The binder covers a largely hydrophobic patch on a DUF302 domain-containing protein from a Dehalococcoidia bacterium: an alanine-rich helix, the loop leading into it, and the end of another helix.

Target sequence: MSSSPVLQFRIDLPFAAAEEAVRAALAVEGFGILTEVNVAAVFKSRLGLDTPPQKLLGACNPDLAHASLEAEPSVGAFLPCGVALREGEAPGQTLVALQNPALLAGMFSTPGLETPSLDATTRLTRALSSIGSPV

Starting binder, a nanobody (VHH): QVQLVESGGGLVQAGGSLRLSCTASGYAVRNAISAWYRQAPGKERELVAAITFSGILYYADSVKGRFTISRDNTKNTVSLQMDSLKPEDTAVYYCNALAFVPSEGRYRHFWGQGTQVTVSS

Here is the predicted structure of the unmutated complex.
């Protein structure tokens, strides 16, 4: 079913509103935002390029992160869970790509990692499905 | 139970003004993302204006400078002031909200039934 490295969603809101919706929906599921990269600002400042809005967020549910790191400390290379927002093709549309935690757990073959990873996938999918549609 | 009810539509001559109102029940408008959409015959529904949780405003290019979205937390309403109306603004206007539903523990989108705006030349 979910063999893709990313889970993709469309939100029918302009970028700023979609970001606020994503942050709110993730918070309902226990995910706070620990990291943030404003990609458009970085490209403007470092490369002199004007690009559409794009932001990379790192989402963390502390209970799930703790369980995952106890089971497999090296999984920290894939944490916090990546959430990438970018402008969609249509006006008033935003696209979101989520890291797929269940796929990552399958790559480690570590006992104890599967349960928190499936829980994370369920919660992230539920959050984004509440404000948008899978694509 | 969440409900959105639009009012204030009607017939107006080009250059005129209308004020649309969306009355919300079942949630507080200060805790929602609110938007106005419109759909003209034979066209797809388009986003016209939005106001975010934090009060950031969005307007479609076709309405910038002529339309103003606002919310009134006391009356629990979201309004769209439409000035300098053009025949091209003729459409059914829909209120939309992204609001938290405590009984479900999640956010959901809600739609009003729509109100007709007709701008005659």
């Amino acid at each position: 079913m979910s063999s893709s490295p990313v889970l993709q969603f469309r939100i029918d809101l302009p970028f700023a509103a979609a970001e606020e919706a994503v942050r709110a929906a993730l918070a309902v599921e226990g995910f706070g935002i620990l990291t943030e990269v404003n990609v458009a600002a970085v490209f403007k400042s470092r490369l002199g390029l004007d690009t559409p809005p794009q932001k990379l967020l790192g989402a963390c549910n502390p209970d799930l992160a703790h369980a995952s790191l106890e089971a497999e400390p090296s999984v920290g290379a894939f944490l916090p869970c990546g959430v990438a927002l970018r402008e969609g093709e249509a006006p008033g549309q935003t696209l979101v790509a989520l890291q797929n935690p269940a796929l990552l757990a399958g790559m480690f073959s570590t006992p104890g990692l599967e349960t928190p990873s499936l829980d994370a996938t369920t919660r992230l999918t539920r959050a984004l499905s509440s404000i948008g549609s899978p694509v | 139970q969440v409900q959105l009810v639009e009012s204030g539509g009607g017939l107006v001559q080009a250059g005129g003004s209308l004020r649309l109102s969306c009355t919300a029940s079942g949630y507080a408008v200060r805790n929602a993302i609110s938007a106005w959409y419109r759909q003209a015959p034979g066209k797809e529904r388009e986003l016209v204006a939005a106001i975010t949780f934090s009060g950031i405003l969005y307007y479609a290019d076709s309405v910038k400078g002529r339309f103003t979205i606002s919310r009134d937390n006391t009356k629990n309403t979201v309004s769209l002031q439409m000035d300098s109306l053009k025949p091209e603004d003729t459409a059914v206007y829909y209120c939309n909200a992204l609001a938290f539903v405590p009984s479900e523990g999640r956010y959901r989108h809600f739609w009003g039934q729509g109100t007709q705006v007709t701008v005659s030349s």

Numbering runs sequentially along each chain, without an antibody scheme, and all mutations are in the binder. Structures and binding effects alike are computed rather than measured, and may be mistaken.

Problem. L98 in CDR3 rests against target A21 and I131. Is predicted binding after L98I up, down or flat?

Solution. Down, so leucine stays. I98 keeps target I131 but trades A21 for L13, while binder Y107 gains target A25. Branching nearer the backbone may suit this space less well.

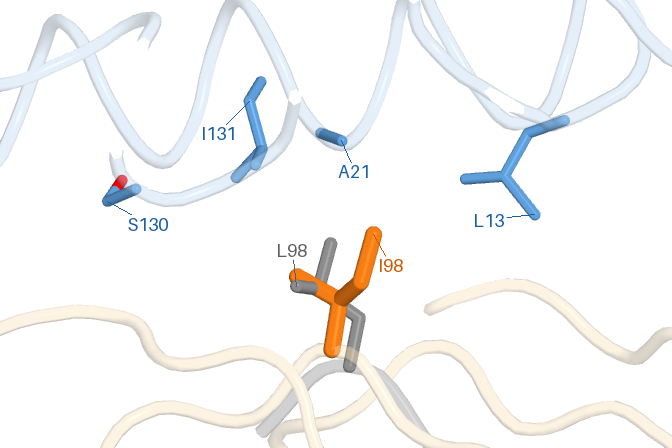
L98I is shown with the old side chain gray, the new one orange, and target L13, A21, S130 and I131 blue. In every panel, a dashed line is a polar contact in that particular model; some don't hold up in repeat predictions, and the text doesn't count them.

Problem. T52 in CDR2 touches target A17 and E20 and hydrogen-bonds to the latter. Is the T52S variant's modelled binding stronger or weaker?

Solution. Stronger, and T52S is carried forward. Serine keeps the hydrogen bond and the contact with target A17 but stops pressing against E20. The hydroxyl probably does the useful work, while threonine's methyl may crowd the glutamate.

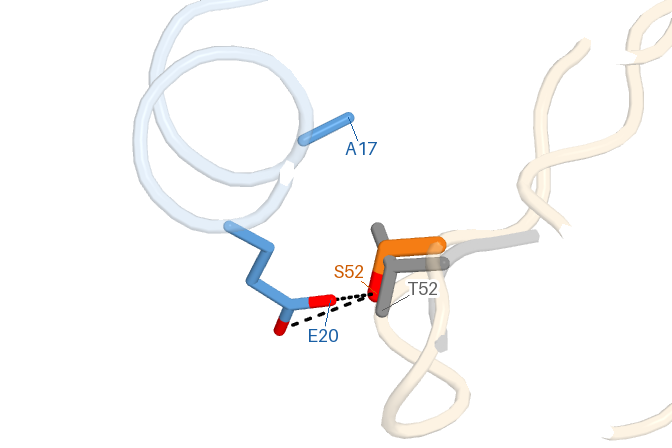
T52S is shown beside target A17 and E20.

Problem. N31 in CDR1 has no lasting contact with the target. Is the N31D variant expected to keep, gain or lose binding?

Solution. It is likely to keep about the same binding, and is not adopted. Aspartate also makes no regular contact, which may be why its charge is tolerated.

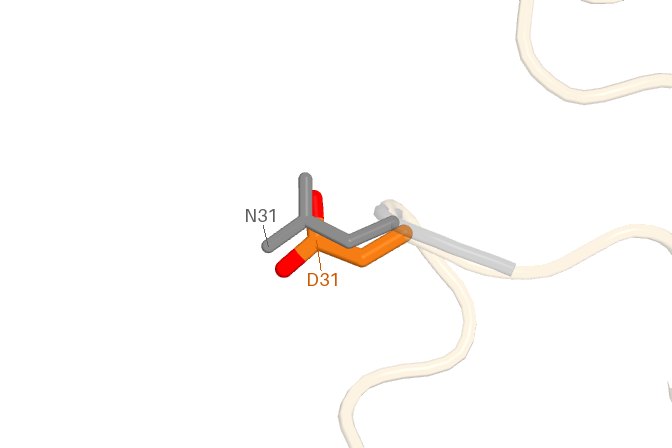
N31D is shown with no target residue near enough to draw.

Problem. A variant combines R30E, S52D, S54Y and I56G. R30 in CDR1 lies off the interface; in CDR2, S52 and S54 hydrogen-bond to target E20, and I56 meets target A16. What is the predicted consequence?

Solution. Greatly reduced binding, so the variant is dropped. It cannot be placed reliably on the target. An acid facing target E20 and the loss of a hydrophobic side chain are plausible causes, but the effects are not separated here.

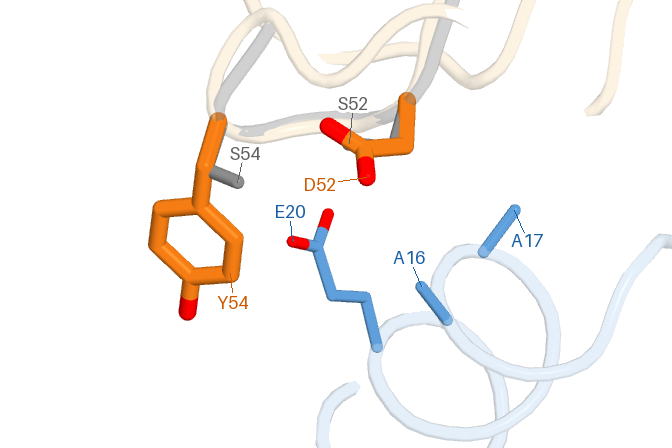
S52D and S54Y are laid onto the earlier design's pose near target A16, A17 and E20.

Problem. With S52 in place, binder L98 still touches target A21 and I131. Is L98I now predicted to bind better than, worse than or the same as the best design so far?

Solution. Far worse, and leucine stays. I98 again exchanges target A21 for L13. Binder I56 also loses target A16, and binder H109 loses its hydrogen bond to target I131, suggesting that the altered shape unsettles other parts of the interface.

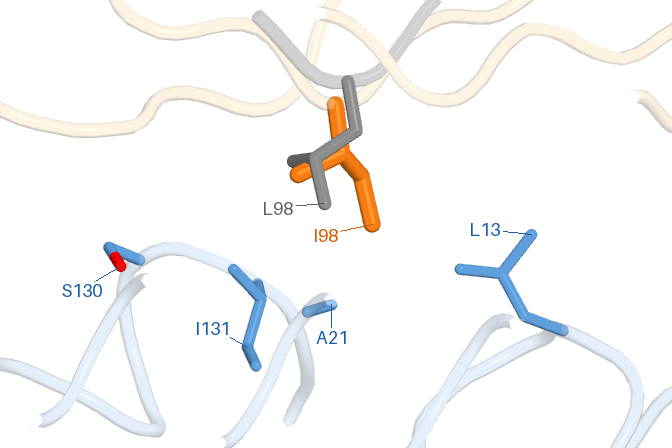
L98I is shown among target L13, A21, S130 and I131.

Problem. I33 in CDR1 nestles against target L13, A17 and A21. Would the I33T variant be preferred over the best design so far?

Solution. No, the existing design is predicted to bind far better. The variant finds no convincing binding position. Threonine is smaller and more polar, and probably covers this hydrophobic spot poorly.

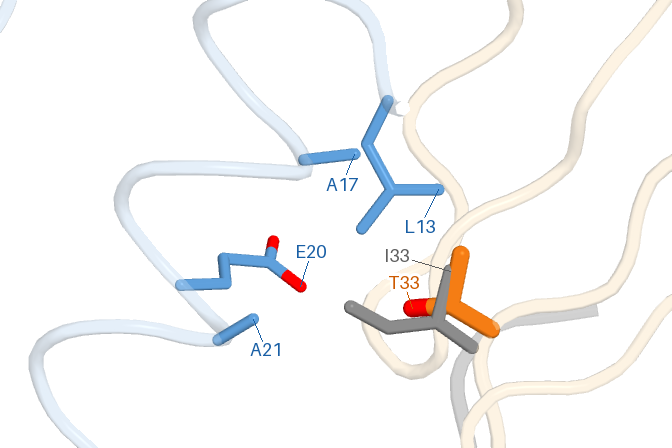
I33T is shown with target L13, A17, E20 and A21.

Problem. S54 in CDR2 hydrogen-bonds to target E20 through both backbone and side chain. Does computed binding go up, go down or stay flat after S54E?

Solution. Sharply down, so serine stays. E54 keeps the backbone bond but loses the side-chain bond and lies against target E20. Repulsion between the two negative charges is the likely cost.

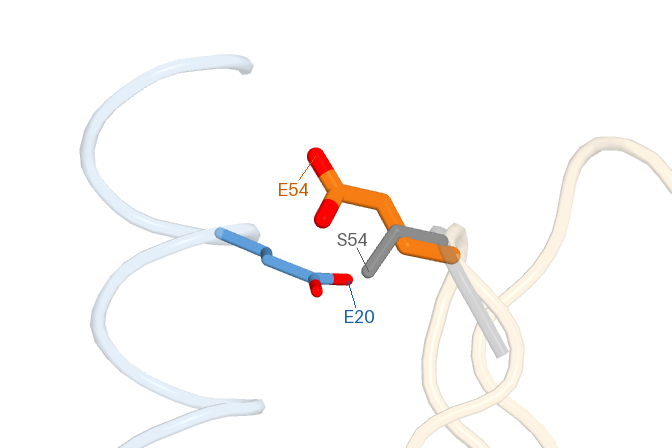
S54E is shown next to target E20.

Problem. Y107 in CDR3 lies across target A24, A25 and V28. Which word fits the Y107N variant's predicted binding, stronger or weaker?

Solution. Much weaker, and the mutation is discarded. No dependable arrangement of the complex emerges. A short polar amide presumably cannot replace a broad ring over these nonpolar side chains.

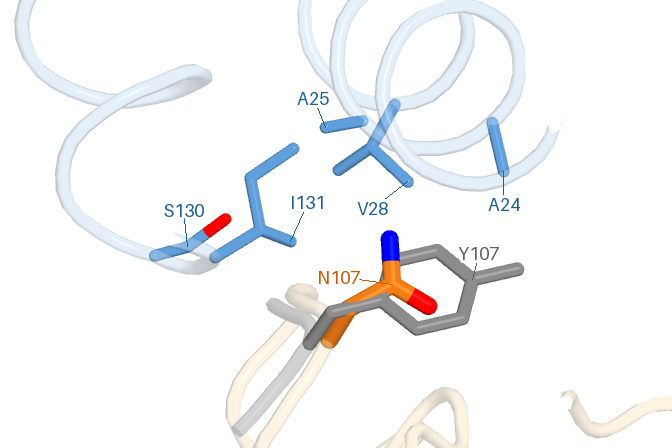
Y107N is shown with target A24, A25, V28, S130 and I131.

Problem. I33A, I56V, L98I and Y107K arrive together. Binder I33 and L98 meet around target A21, I56 touches target A16, and Y107 covers target A24, A25 and V28. Do you expect binding to be kept, gained or lost?

Solution. A heavy loss is predicted, and none is retained. The variant's placement is uncertain. Shrinking hydrophobic side chains and putting a charge over nonpolar surface could add to the cost already seen for L98I.

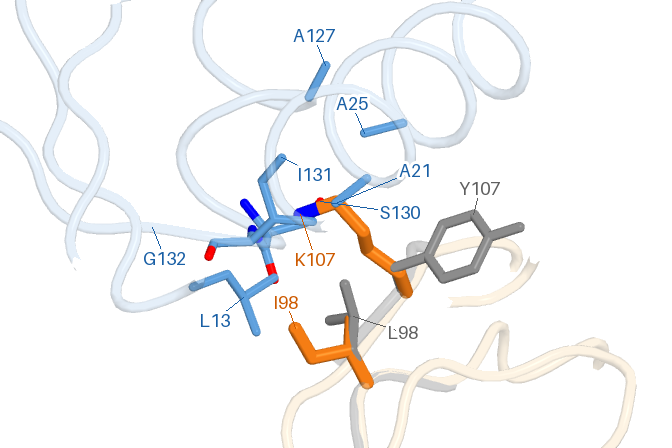
Y107K and L98I are laid onto the earlier design's pose near target L13, A21, A25 and I131.

Problem. Consider I33N, F53V, I56L and L98I. F53 in CDR2 leans on target E20 and A24, while the other three together cover target L13, A16, A17, A21 and I131. How would you summarise the effect?

Solution. Predicted binding is severely reduced, and the variant is set aside. There is no trustworthy complex to inspect. A polar residue at binder position 33 and L98I both echo earlier losses, but F53V and I56L cannot be judged individually.

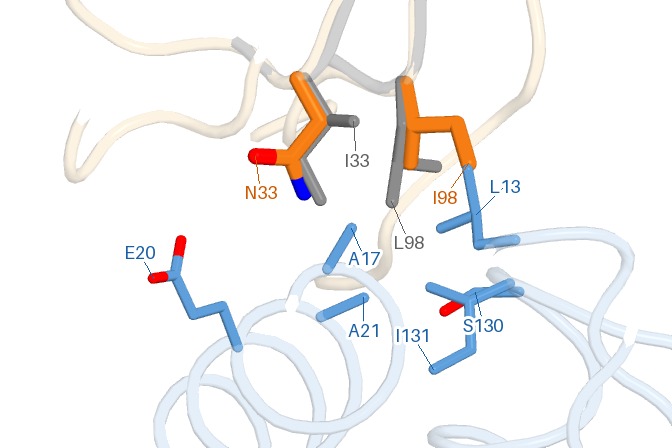
I33N and L98I are laid onto the earlier design's pose near target L13, A17, A21 and I131.

Problem. A variant carries A28T, S52T, F100Y and R106I. A28 in CDR1 lies off the interface, and S52 bonds to target E20. In CDR3, F100 touches target V28, and R106 grazes target V28 and S130. Is modelled binding better, worse or the same?

Solution. Worse, so the best design so far stands. T28 stays clear, Y100 keeps target V28, I106 settles against target S130, and binder Y107 gains a backbone hydrogen bond to that serine. T52 presses on target E20 again; undoing T52S plausibly contributes to the loss.

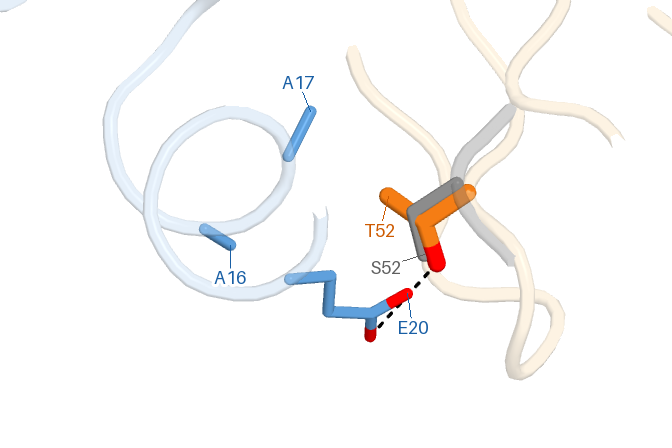
S52T is shown with target A16, A17 and E20.

Problem. Binder S52 touches target A17 and offers its hydroxyl to target E20. Would S52D alone be preferred for engaging the target?

Solution. No, serine is predicted to bind far better and remains. Aspartate puts a negative charge beside target E20, and repulsion probably disturbs CDR2: S54 loses its backbone bond to that glutamate, F53 loses target A24, and I56 loses target A16.

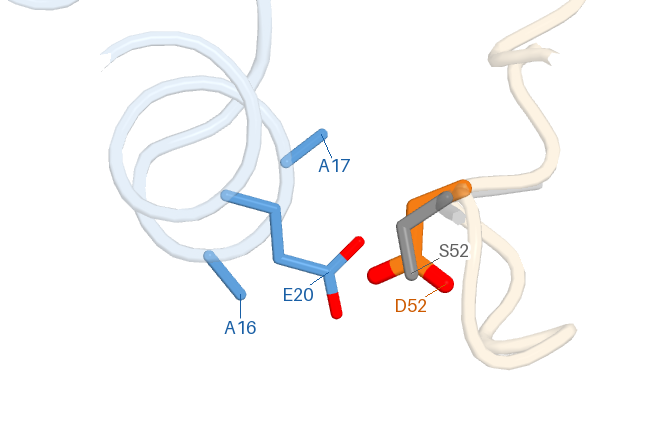
S52D is shown with target A16, A17 and E20.

Problem. I33F puts a ring where binder I33 meets target L13, A17 and A21. Is predicted binding up, down or flat?

Solution. Far down, so isoleucine stays. F33 keeps those contacts and adds target E20, but the binder shifts. Framework Y37 loses its hydrogen bond to target D12, framework L47 moves from target P14 to L13, and binder L98 moves from target I131 to A24. The ring seems too bulky for the original fit.

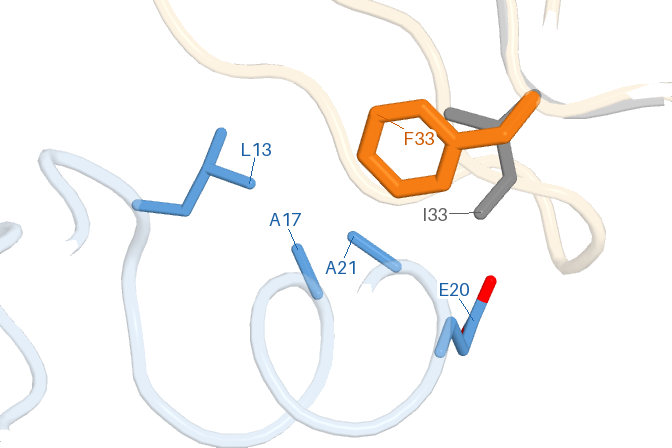
I33F is shown with the old binder laid onto the new pose, near target L13, A17, E20 and A21.

Problem. Take A28S, N31D, Y107F and H109Y together. Binder A28 and N31 lie off the interface, Y107 covers target A24, A25 and V28, and H109 in CDR3 touches target I131 and hydrogen-bonds to its backbone. Is computed binding stronger or weaker?

Solution. Stronger, and all four are carried forward. F107 keeps its contacts and adds target I131, Y109 preserves both of histidine's interactions, and S28 and D31 stay clear. Better hydrophobic packing around target I131 is plausible, though no single mutation can be credited; N31D alone makes little difference.

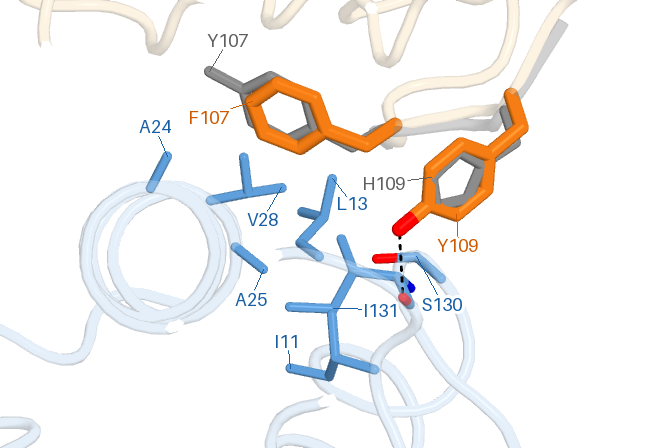
Y107F and H109Y are shown near target residues including A24, A25, V28 and I131.

Problem. A99 in CDR3 makes no persistent target contact. Is the A99V variant expected to keep, gain or lose binding?

Solution. It is likely to gain binding, and A99V is kept. Valine makes no persistent contact either, so the contacts do not explain the gain.

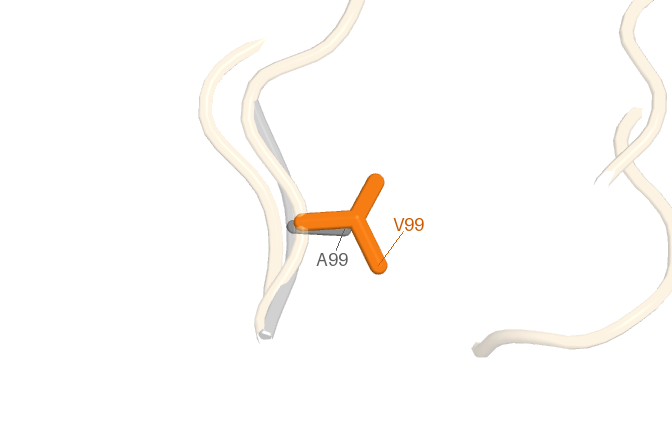
A99V is shown with no target residue near enough to draw.

The best design overall carries A28S, N31D, T52S, A99V, Y107F and H109Y. It is predicted to bind far better than the start, with a confidently modelled interface.

Final sequence: QVQLVESGGGLVQAGGSLRLSCTASGYSVRDAISAWYRQAPGKERELVAAISFSGILYYADSVKGRFTISRDNTKNTVSLQMDSLKPEDTAVYYCNALVFVPSEGRFRYFWGQGTQVTVSS

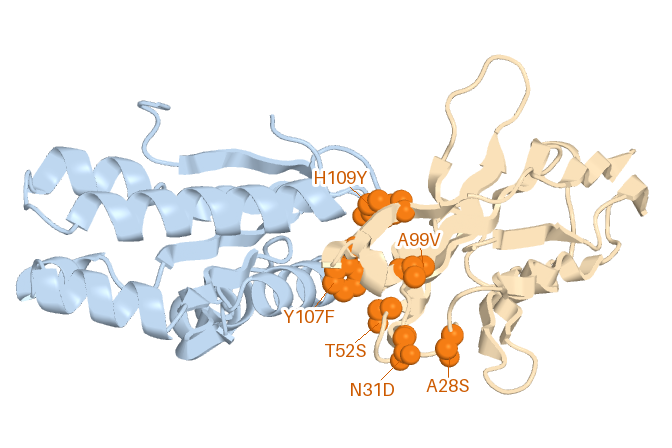
The final complex shows the target in pale blue and the binder in pale orange, with side chains that differ from the start as orange spheres.

The predictions favor a binder that covers this target's hydrophobic surface with closely fitted side chains. Isoleucine suits binder position 33, against target L13, A17 and A21, and leucine suits 98, against target I131. Aromatic rings at binder 100, 107 and 109 cover target A24, A25, V28 and I131, while the framework holds the target loop at D12 and P14. Around target E20, the predictions favor small, neutral hydrogen-bond donors, namely serines at binder 52 and 54, supported by the CDR2 backbone. Valine is preferred at binder 99, for unclear reasons. In the binder, they argue against acids at 52 or 54, a polar or bulky residue at 33, isoleucine at 98, and a small polar replacement for the ring at 107.